Target, a bacterial DUF2442 domain-containing protein: MFYPIAVKALPSYKLHIEYSDGVIGKLDVSHLVGKGVFAFWNDYHNFEKVYISHNRAIAWSDEIDICPDAAYMEITGKTPHEVFPTLRKELVHA

Starting minibinder: MLRLYKIEIIFKYPDEKESLVYERYLTSSSELRAISQKFQMKDFFLKNGIEILSATLSYREIN

Predicted complex (target, then binder):
């Protein structure tokens, strides 16, 4: 089980992130800039104000945050099977 | 209003026949946050060549 515990904004829309299991890495989120809620990052000073919320989110507000599962898999290069040991199979119920 | 959201993504790996289910629950007063997290997970799957068969967002209120 893992969750974010520390974050810092870096240049060029990158984040330094530390997880509860000791994983530490840099995440490039530049592909999100300008999309939906992330239009907020068009002002770079806004991007720099990232924090870990009380809900263990990598956040800029109650509406703007990073999915910790996506970030973890991107940083580690792991597949969903490697991160979620009991993925269930979808069966056709017809 | 505080809701328990469920993000469900049914997906398959390249060259695999069986589909799999990713589920994530989040408690939030912001529907935009839930929509954004669904988008971010879909984006991860797509850029890594994982086929998405369906992606749904559902919720219940918890007040």
């Amino acid at each position: 089980m893992f969750y974010p515990i520390a974050v810092k904004a870096l240049p060029s829309y990158k984040l330094h992130i530390e997880y509860s299991d000791g994983v530490i890495g840099k995440l490039d989120v530049s592909h999100l800039v300008g999309k939906g809620v992330f239009a907020f990052w068009n002002d770079y000073h806004n991007f720099e104000k990232v924090y870990i919320s009380h809900n263990r989110a990598i956040a800029w507000s109650d509406e703007i945050d990073i999915c910790p599962d996506a970030a973890y898999m991107e940083i580690t290069g792991k597949t969903p099977h490697e991160v979620f040991p009991t993925l269930r199979k979808e069966l056709v119920h017809a | 209003m505080l809701r328990l959201y469920k993000i469900e993504i049914i997906f398959k790996y390249p060259d695999e026949k069986e589909s799999l289910v990713y589920e994530r629950y989040l408690t939030s007063s912001s529907e935009l946050r839930a929509i954004s997290q669904k988008f971010q997970m879909k984006d991860f799957f797509l850029k890594n060549g994982i086929e998405i068969l369906s992606a749904t967002l559902s919720y219940r209120e918890i007040n």

All structures and effects below come from computation, with no experimental confirmation.

## Position 11

What does F11M do to the interaction? It is predicted to loosen it greatly, so the starting design remains the baseline. On the binder's first strand, Phe11 rests against target Pro80, whereas methionine only grazes target Leu87. The binder's Glu8 also loses its salt bridge to target Arg88. A flat ring probably suits the proline better than a flexible chain does.

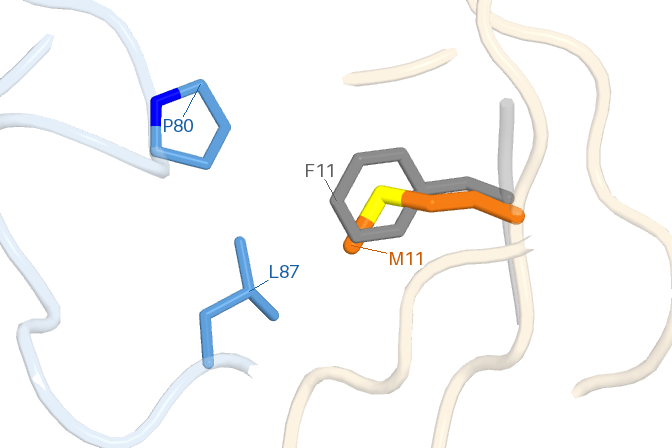
F11M near target Pro80 and Leu87, with the old side chain gray, the new one orange and target residues blue. The close-ups each come from a single predicted structure, whose polar contacts are dashed; the text counts only contacts that most of the models share.

## Positions 18 and 30

How do the loop edits E18Y and S30Q affect binding? Predicted binding drops sharply, and the baseline stands. Tyr18 still touches target Lys89 but cannot form glutamate's salt bridge. Gln30 reaches target Asp62 as well as Glu63. The lost charge pair is a plausible cause, though neither edit is tested alone.

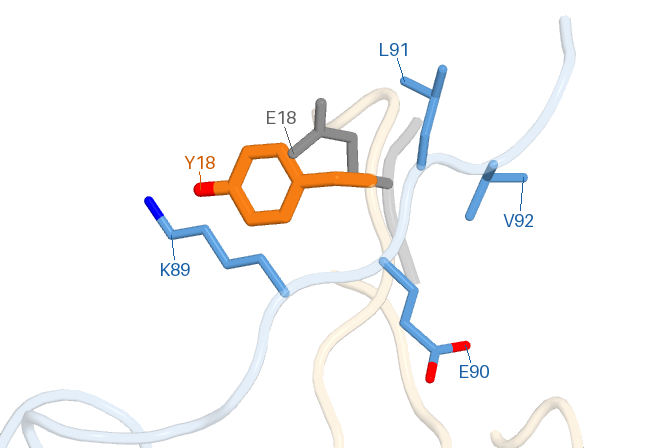
E18Y beside target Lys89, Glu90, Leu91 and Val92.

## Position 24

Does binding rise after R24Y? No, it is predicted to fall, and the edit is dropped. Arg24, on the binder's second strand, lies against target Pro68 and pairs with Asp69. Tyrosine hardly reaches either, suggesting that this acidic spot prefers a positive partner.

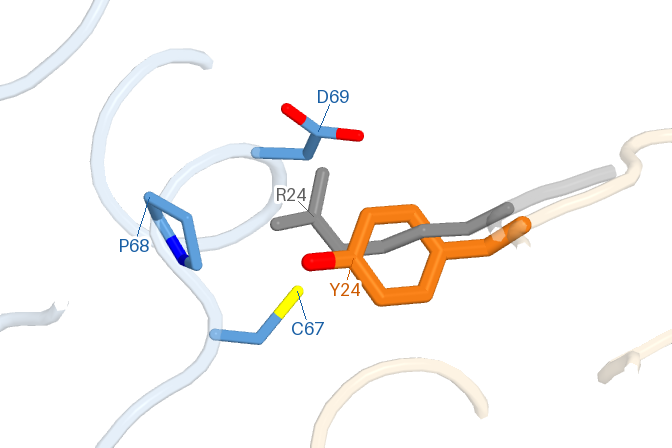
R24Y with target Cys67, Pro68 and Asp69.

## Position 44

Should F44W bind less well than the baseline? No, better binding is expected, and this candidate becomes the baseline. On the binder's helix, tryptophan keeps phenylalanine's contacts with target Met73 and Glu74 and extends to Pro80, which the binder's Ile50 no longer touches. The larger ring probably fills this surface more fully.

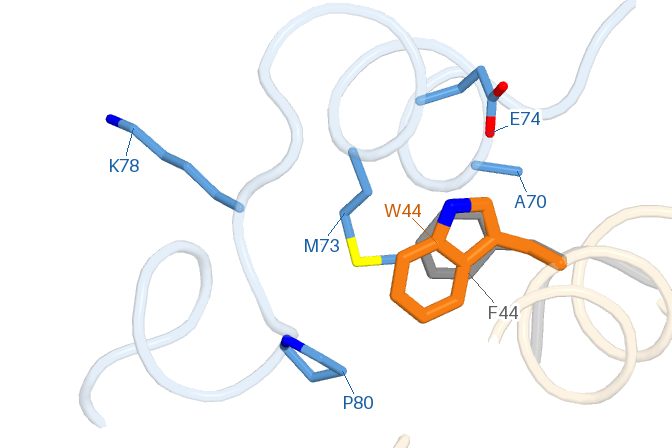
F44W with target Ala70, Met73, Glu74 and Pro80.

## Positions 17, 18, 22 and 32

What do K17G, E18D, Y22Q and L32R do to the interaction? The prediction is a much looser one, so none is kept. Binder position 17 has no stable contact either way, Asp18 preserves the salt bridge to target Lys89, and Arg32 adds one to target Glu63. On the second strand, however, Gln22 loses tyrosine's packing and hydrogen bond with target Asp69, while the binder's Met41 leaves target Ala70 and Met73. These losses may outweigh the new charge pair.

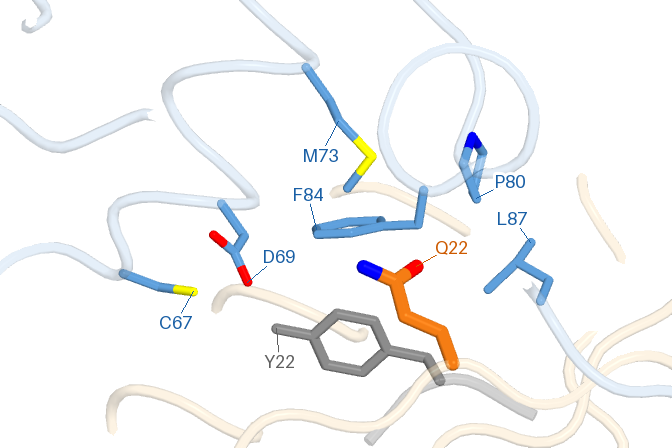
Y22Q among target Asp69, Pro80 and Phe84.

## Positions 11, 19, 33 and 37

What follows for binding from F11I, S19D, R33K and Q37V? Computed binding is greatly reduced, and the baseline holds. No reliable bound arrangement emerges, so only the old contacts offer clues. On the binder's helix, Arg33 pairs with target Asp65 and Gln37 hydrogen-bonds to it, which a valine side chain cannot do. The candidate also removes the Phe11 ring and puts an acid where Ser19 meets target Glu90.

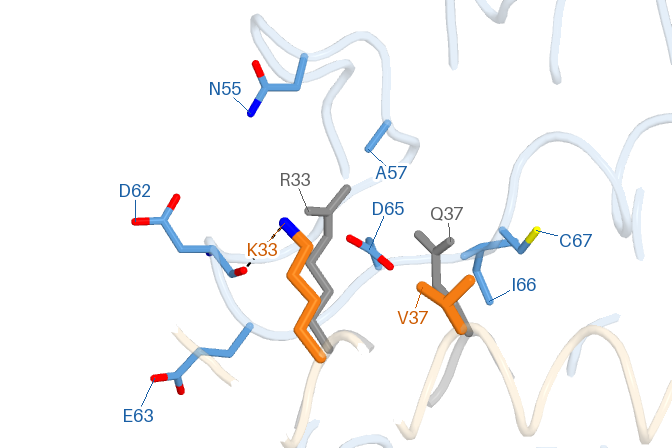
R33K and Q37V near target Glu63, Asp65 and Cys67.

## Positions 13 and 22

Does binding rise with Y13D and Y22R? No, it is predicted to fall steeply, and both are discarded. The placement of this candidate is uncertain. In the baseline, loop residue Tyr13 lies against target Pro80 and His81, and Tyr22 against target Asp69 and Phe84. Each combines ring packing with hydrogen bonding, which charged replacements probably cannot reproduce.

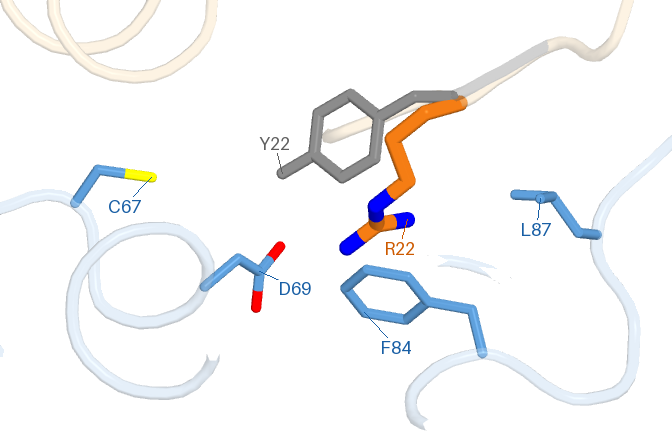
Y22R, laid onto the earlier design's pose, near target Asp69 and Phe84.

## Positions 10, 18, 24 and 44

Would I10F, E18T, R24T and W44L be expected to weaken binding? Yes, severely, so the baseline stays. Phe10 still touches target Glu90, but the threonines give up the salt bridges to target Lys89 and Asp69. Leu44 gains target Ala70 while falling short of Pro80. Lost charge pairs and a smaller helix side chain may all contribute.

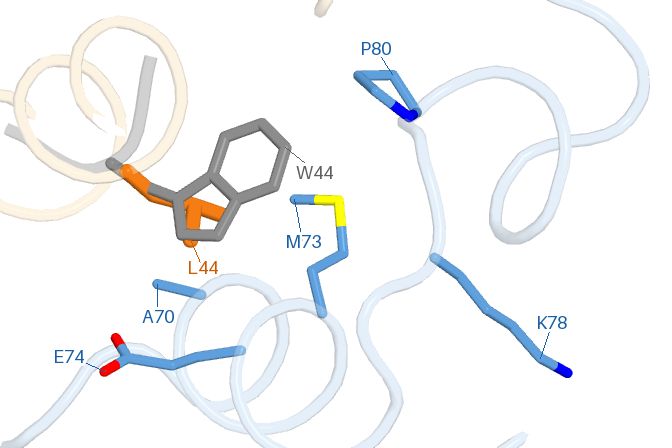
W44L with target Ala70, Met73, Glu74 and Pro80.

## Position 47

What does K47R do to the interaction? It tightens it in the prediction, and the edit joins the baseline. This helix position keeps its salt bridge to target Glu74, and arginine also packs against and hydrogen-bonds to target His31. The binder's Trp44 gains a hydrogen bond to Glu74 too. Arginine's broad guanidinium group seems able to serve both target residues at once.

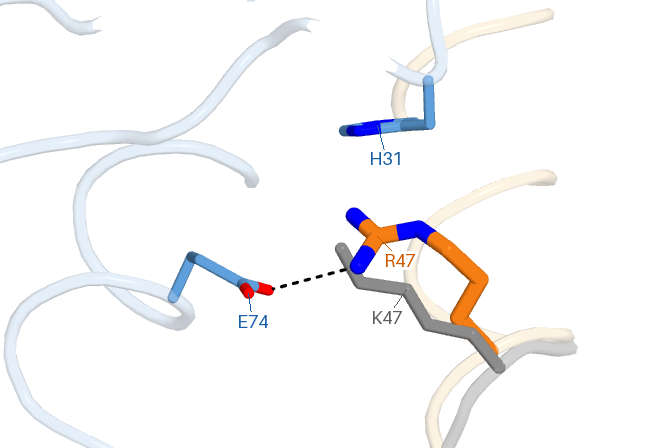
K47R with target His31 and Glu74.

## Position 19

What does S19M mean for binding? Predicted binding is essentially unaltered, and serine stays. Either loop residue touches target Glu90 and forms a backbone-to-backbone hydrogen bond with it. That bond needs no particular side chain, which may explain the tolerance.

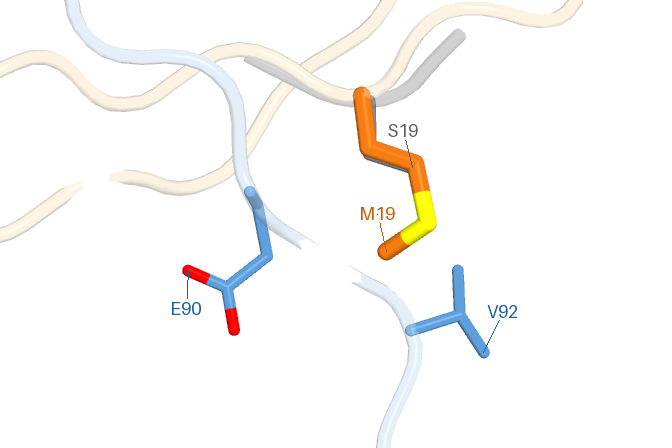
S19M near target Glu90 and Val92.

## Positions 21 and 45

Does binding rise after V21A and F45V? No, the model has it falling, and neither is retained. On the second strand, Ala21 loses valine's packing and backbone hydrogen bond with target Arg88. On the helix, Val45 no longer reaches target Pro80. The binder's Tyr13 also loses its hydrogen bonds to target His81, so the smaller side chains may unsettle their surroundings.

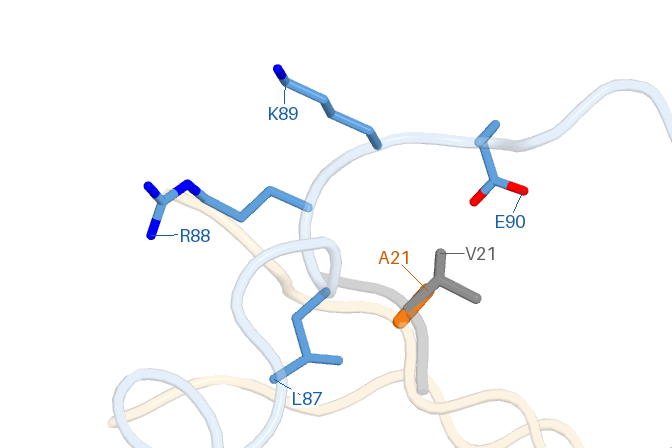
V21A beside target Leu87, Arg88 and Glu90.

## Positions 13, 18, 32 and 33

Should Y13E, E18V, L32A and R33E bind less well? Yes, weaker binding is anticipated, leaving the baseline in place. Glu13 still hydrogen-bonds to target His81 but loses Pro80, and Val18 cannot pair charges with target Lys89. Binder position 32 remains marginal. Glu33 turns a salt bridge with target Asp65 into a meeting of like charges, a likely cost.

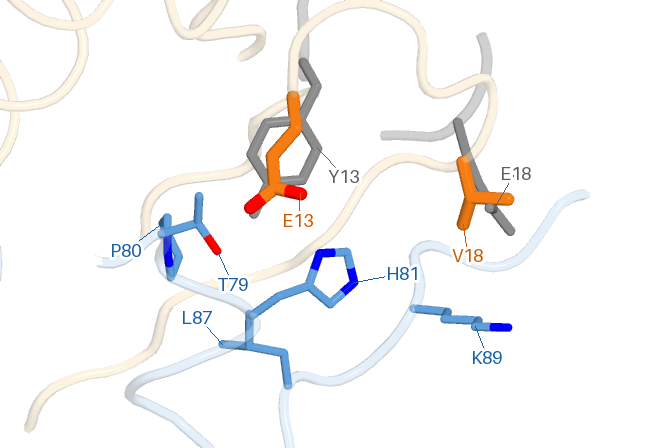
Y13E and E18V near target Pro80, His81 and Lys89.

## Positions 19 and 20

What do S19A and L20W do to the interaction? They are predicted to tighten it, and both enter the baseline. Ala19 keeps the backbone hydrogen bond to target Glu90. On the second strand, Trp20 retains leucine's contacts with target His81 and Lys89 and adds Leu87 and Arg88. The broad ring is a plausible source of the gain, but is not tested separately.

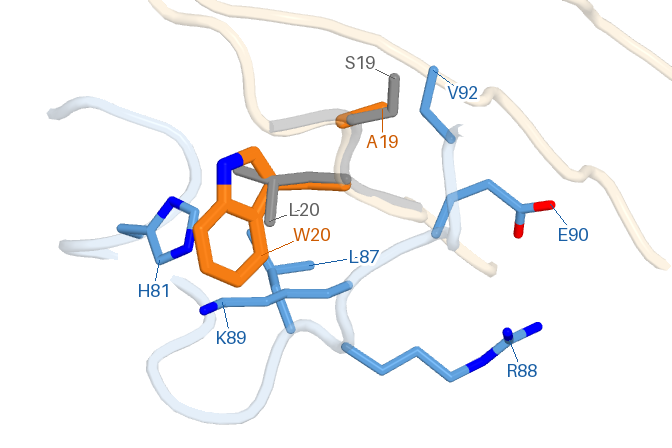
L20W and S19A with target His81, Leu87, Arg88, Lys89 and Glu90.

## Positions 12, 27, 32 and 41

What is the consequence of K12R, T27R, L32I and M41L? Modelled binding is enhanced, and all are carried forward. Neither new strand arginine makes a lasting target contact. On the binder's helix, Ile32 settles against target Glu63, while Leu41 keeps target Cys67 and Ala70 but gives up Asp69 and Met73. The contacts do not clearly explain the gain.

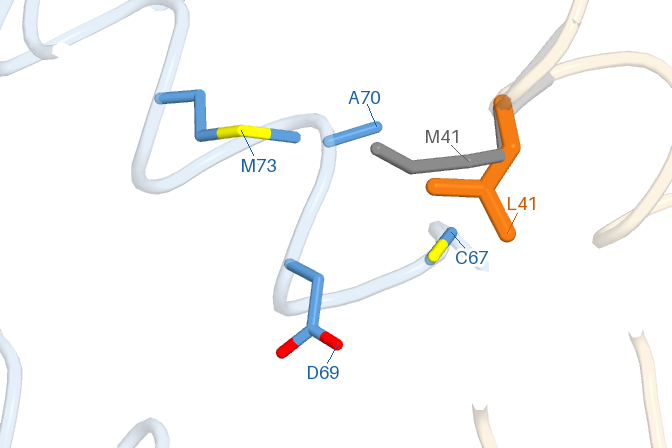
M41L with target Cys67, Asp69, Ala70 and Met73.

## Positions 11, 18, 20 and 37

Does binding rise with F11R, E18M, W20P and Q37L? No, a steep fall is predicted, and the baseline is unchanged. The model finds no convincing way to seat this candidate. The edits remove the rings at binder positions 11 and 20 and the polar partners of target Lys89 and Asp65. Proline, lacking a backbone NH, may also distort the second strand.

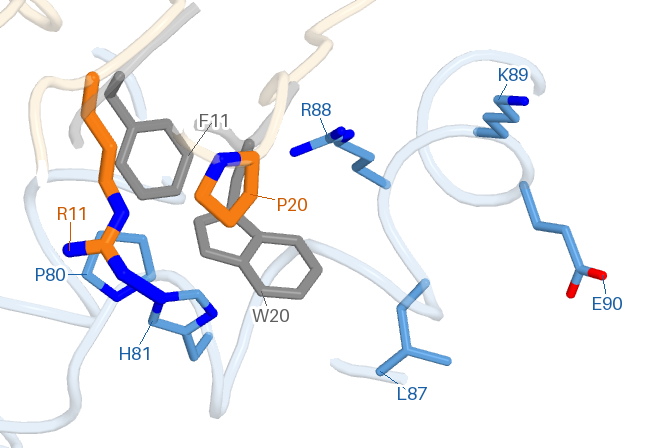
W20P and F11R near target Pro80, His81 and Leu87.

## Positions 19 and 41

Would A19K and L41Y be expected to bind less well? Yes, far less well, so both are set aside. Lys19 keeps the backbone bond to target Glu90, but neighboring binder Glu18 loses its salt bridge to target Lys89. Tyr41 trades target Ala70 for Asp69, against which the binder's Tyr22 no longer packs. The ring may crowd this site, though the lysine could also be responsible.

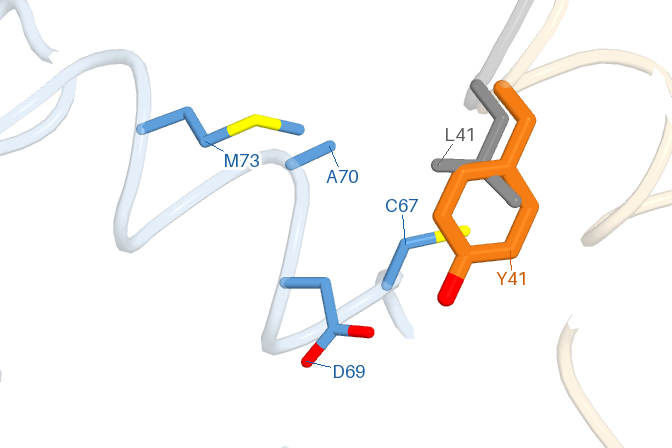
L41Y with target Cys67, Asp69, Ala70 and Met73.

## What the target wants

The best design carries K12R, S19A, L20W, T27R, L32I, M41L, F44W and K47R, and is predicted to bind far better than the start: MLRLYKIEIIFRYPDEKEAWVYERYLRSSSEIRAISQKFQLKDWFLRNGIEILSATLSYREIN

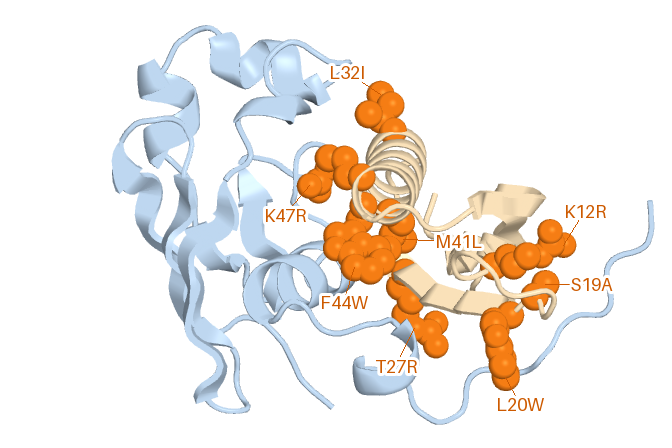
The final complex, with the target pale blue, the binder pale orange and side chains that differ from the start as orange spheres.

The predictions favor aromatic side chains around target Pro80, His81, Phe84 and Leu87, supplied by binder Phe11, Tyr13, Trp20, Tyr22, Trp44 and Phe45. Single edits support this at positions 11 and 44, while the rest relies on combined edits. Binder position 41, against target Cys67 and Ala70, appears to suit a medium-sized aliphatic residue.

They also favor matched charges: binder Arg24, Arg33 and Arg47 facing target Asp69, Asp65 and Glu74, and binder Glu8, Glu18 and Glu23 facing target Arg88 and Lys89. Binder Gln37 and Gln40 add hydrogen bonds around target Asp65 and Cys67. Binder positions 19 and 21 hold target Glu90 and Arg88 through the backbone, with 19 tolerating serine, alanine or methionine and 21 apparently preferring valine to alanine.

The changes they disfavor include shrinking the aromatic residues, breaking the salt bridges, placing an acid beside target Asp65 and, less certainly, putting proline in the second strand or a bulky ring at binder position 41.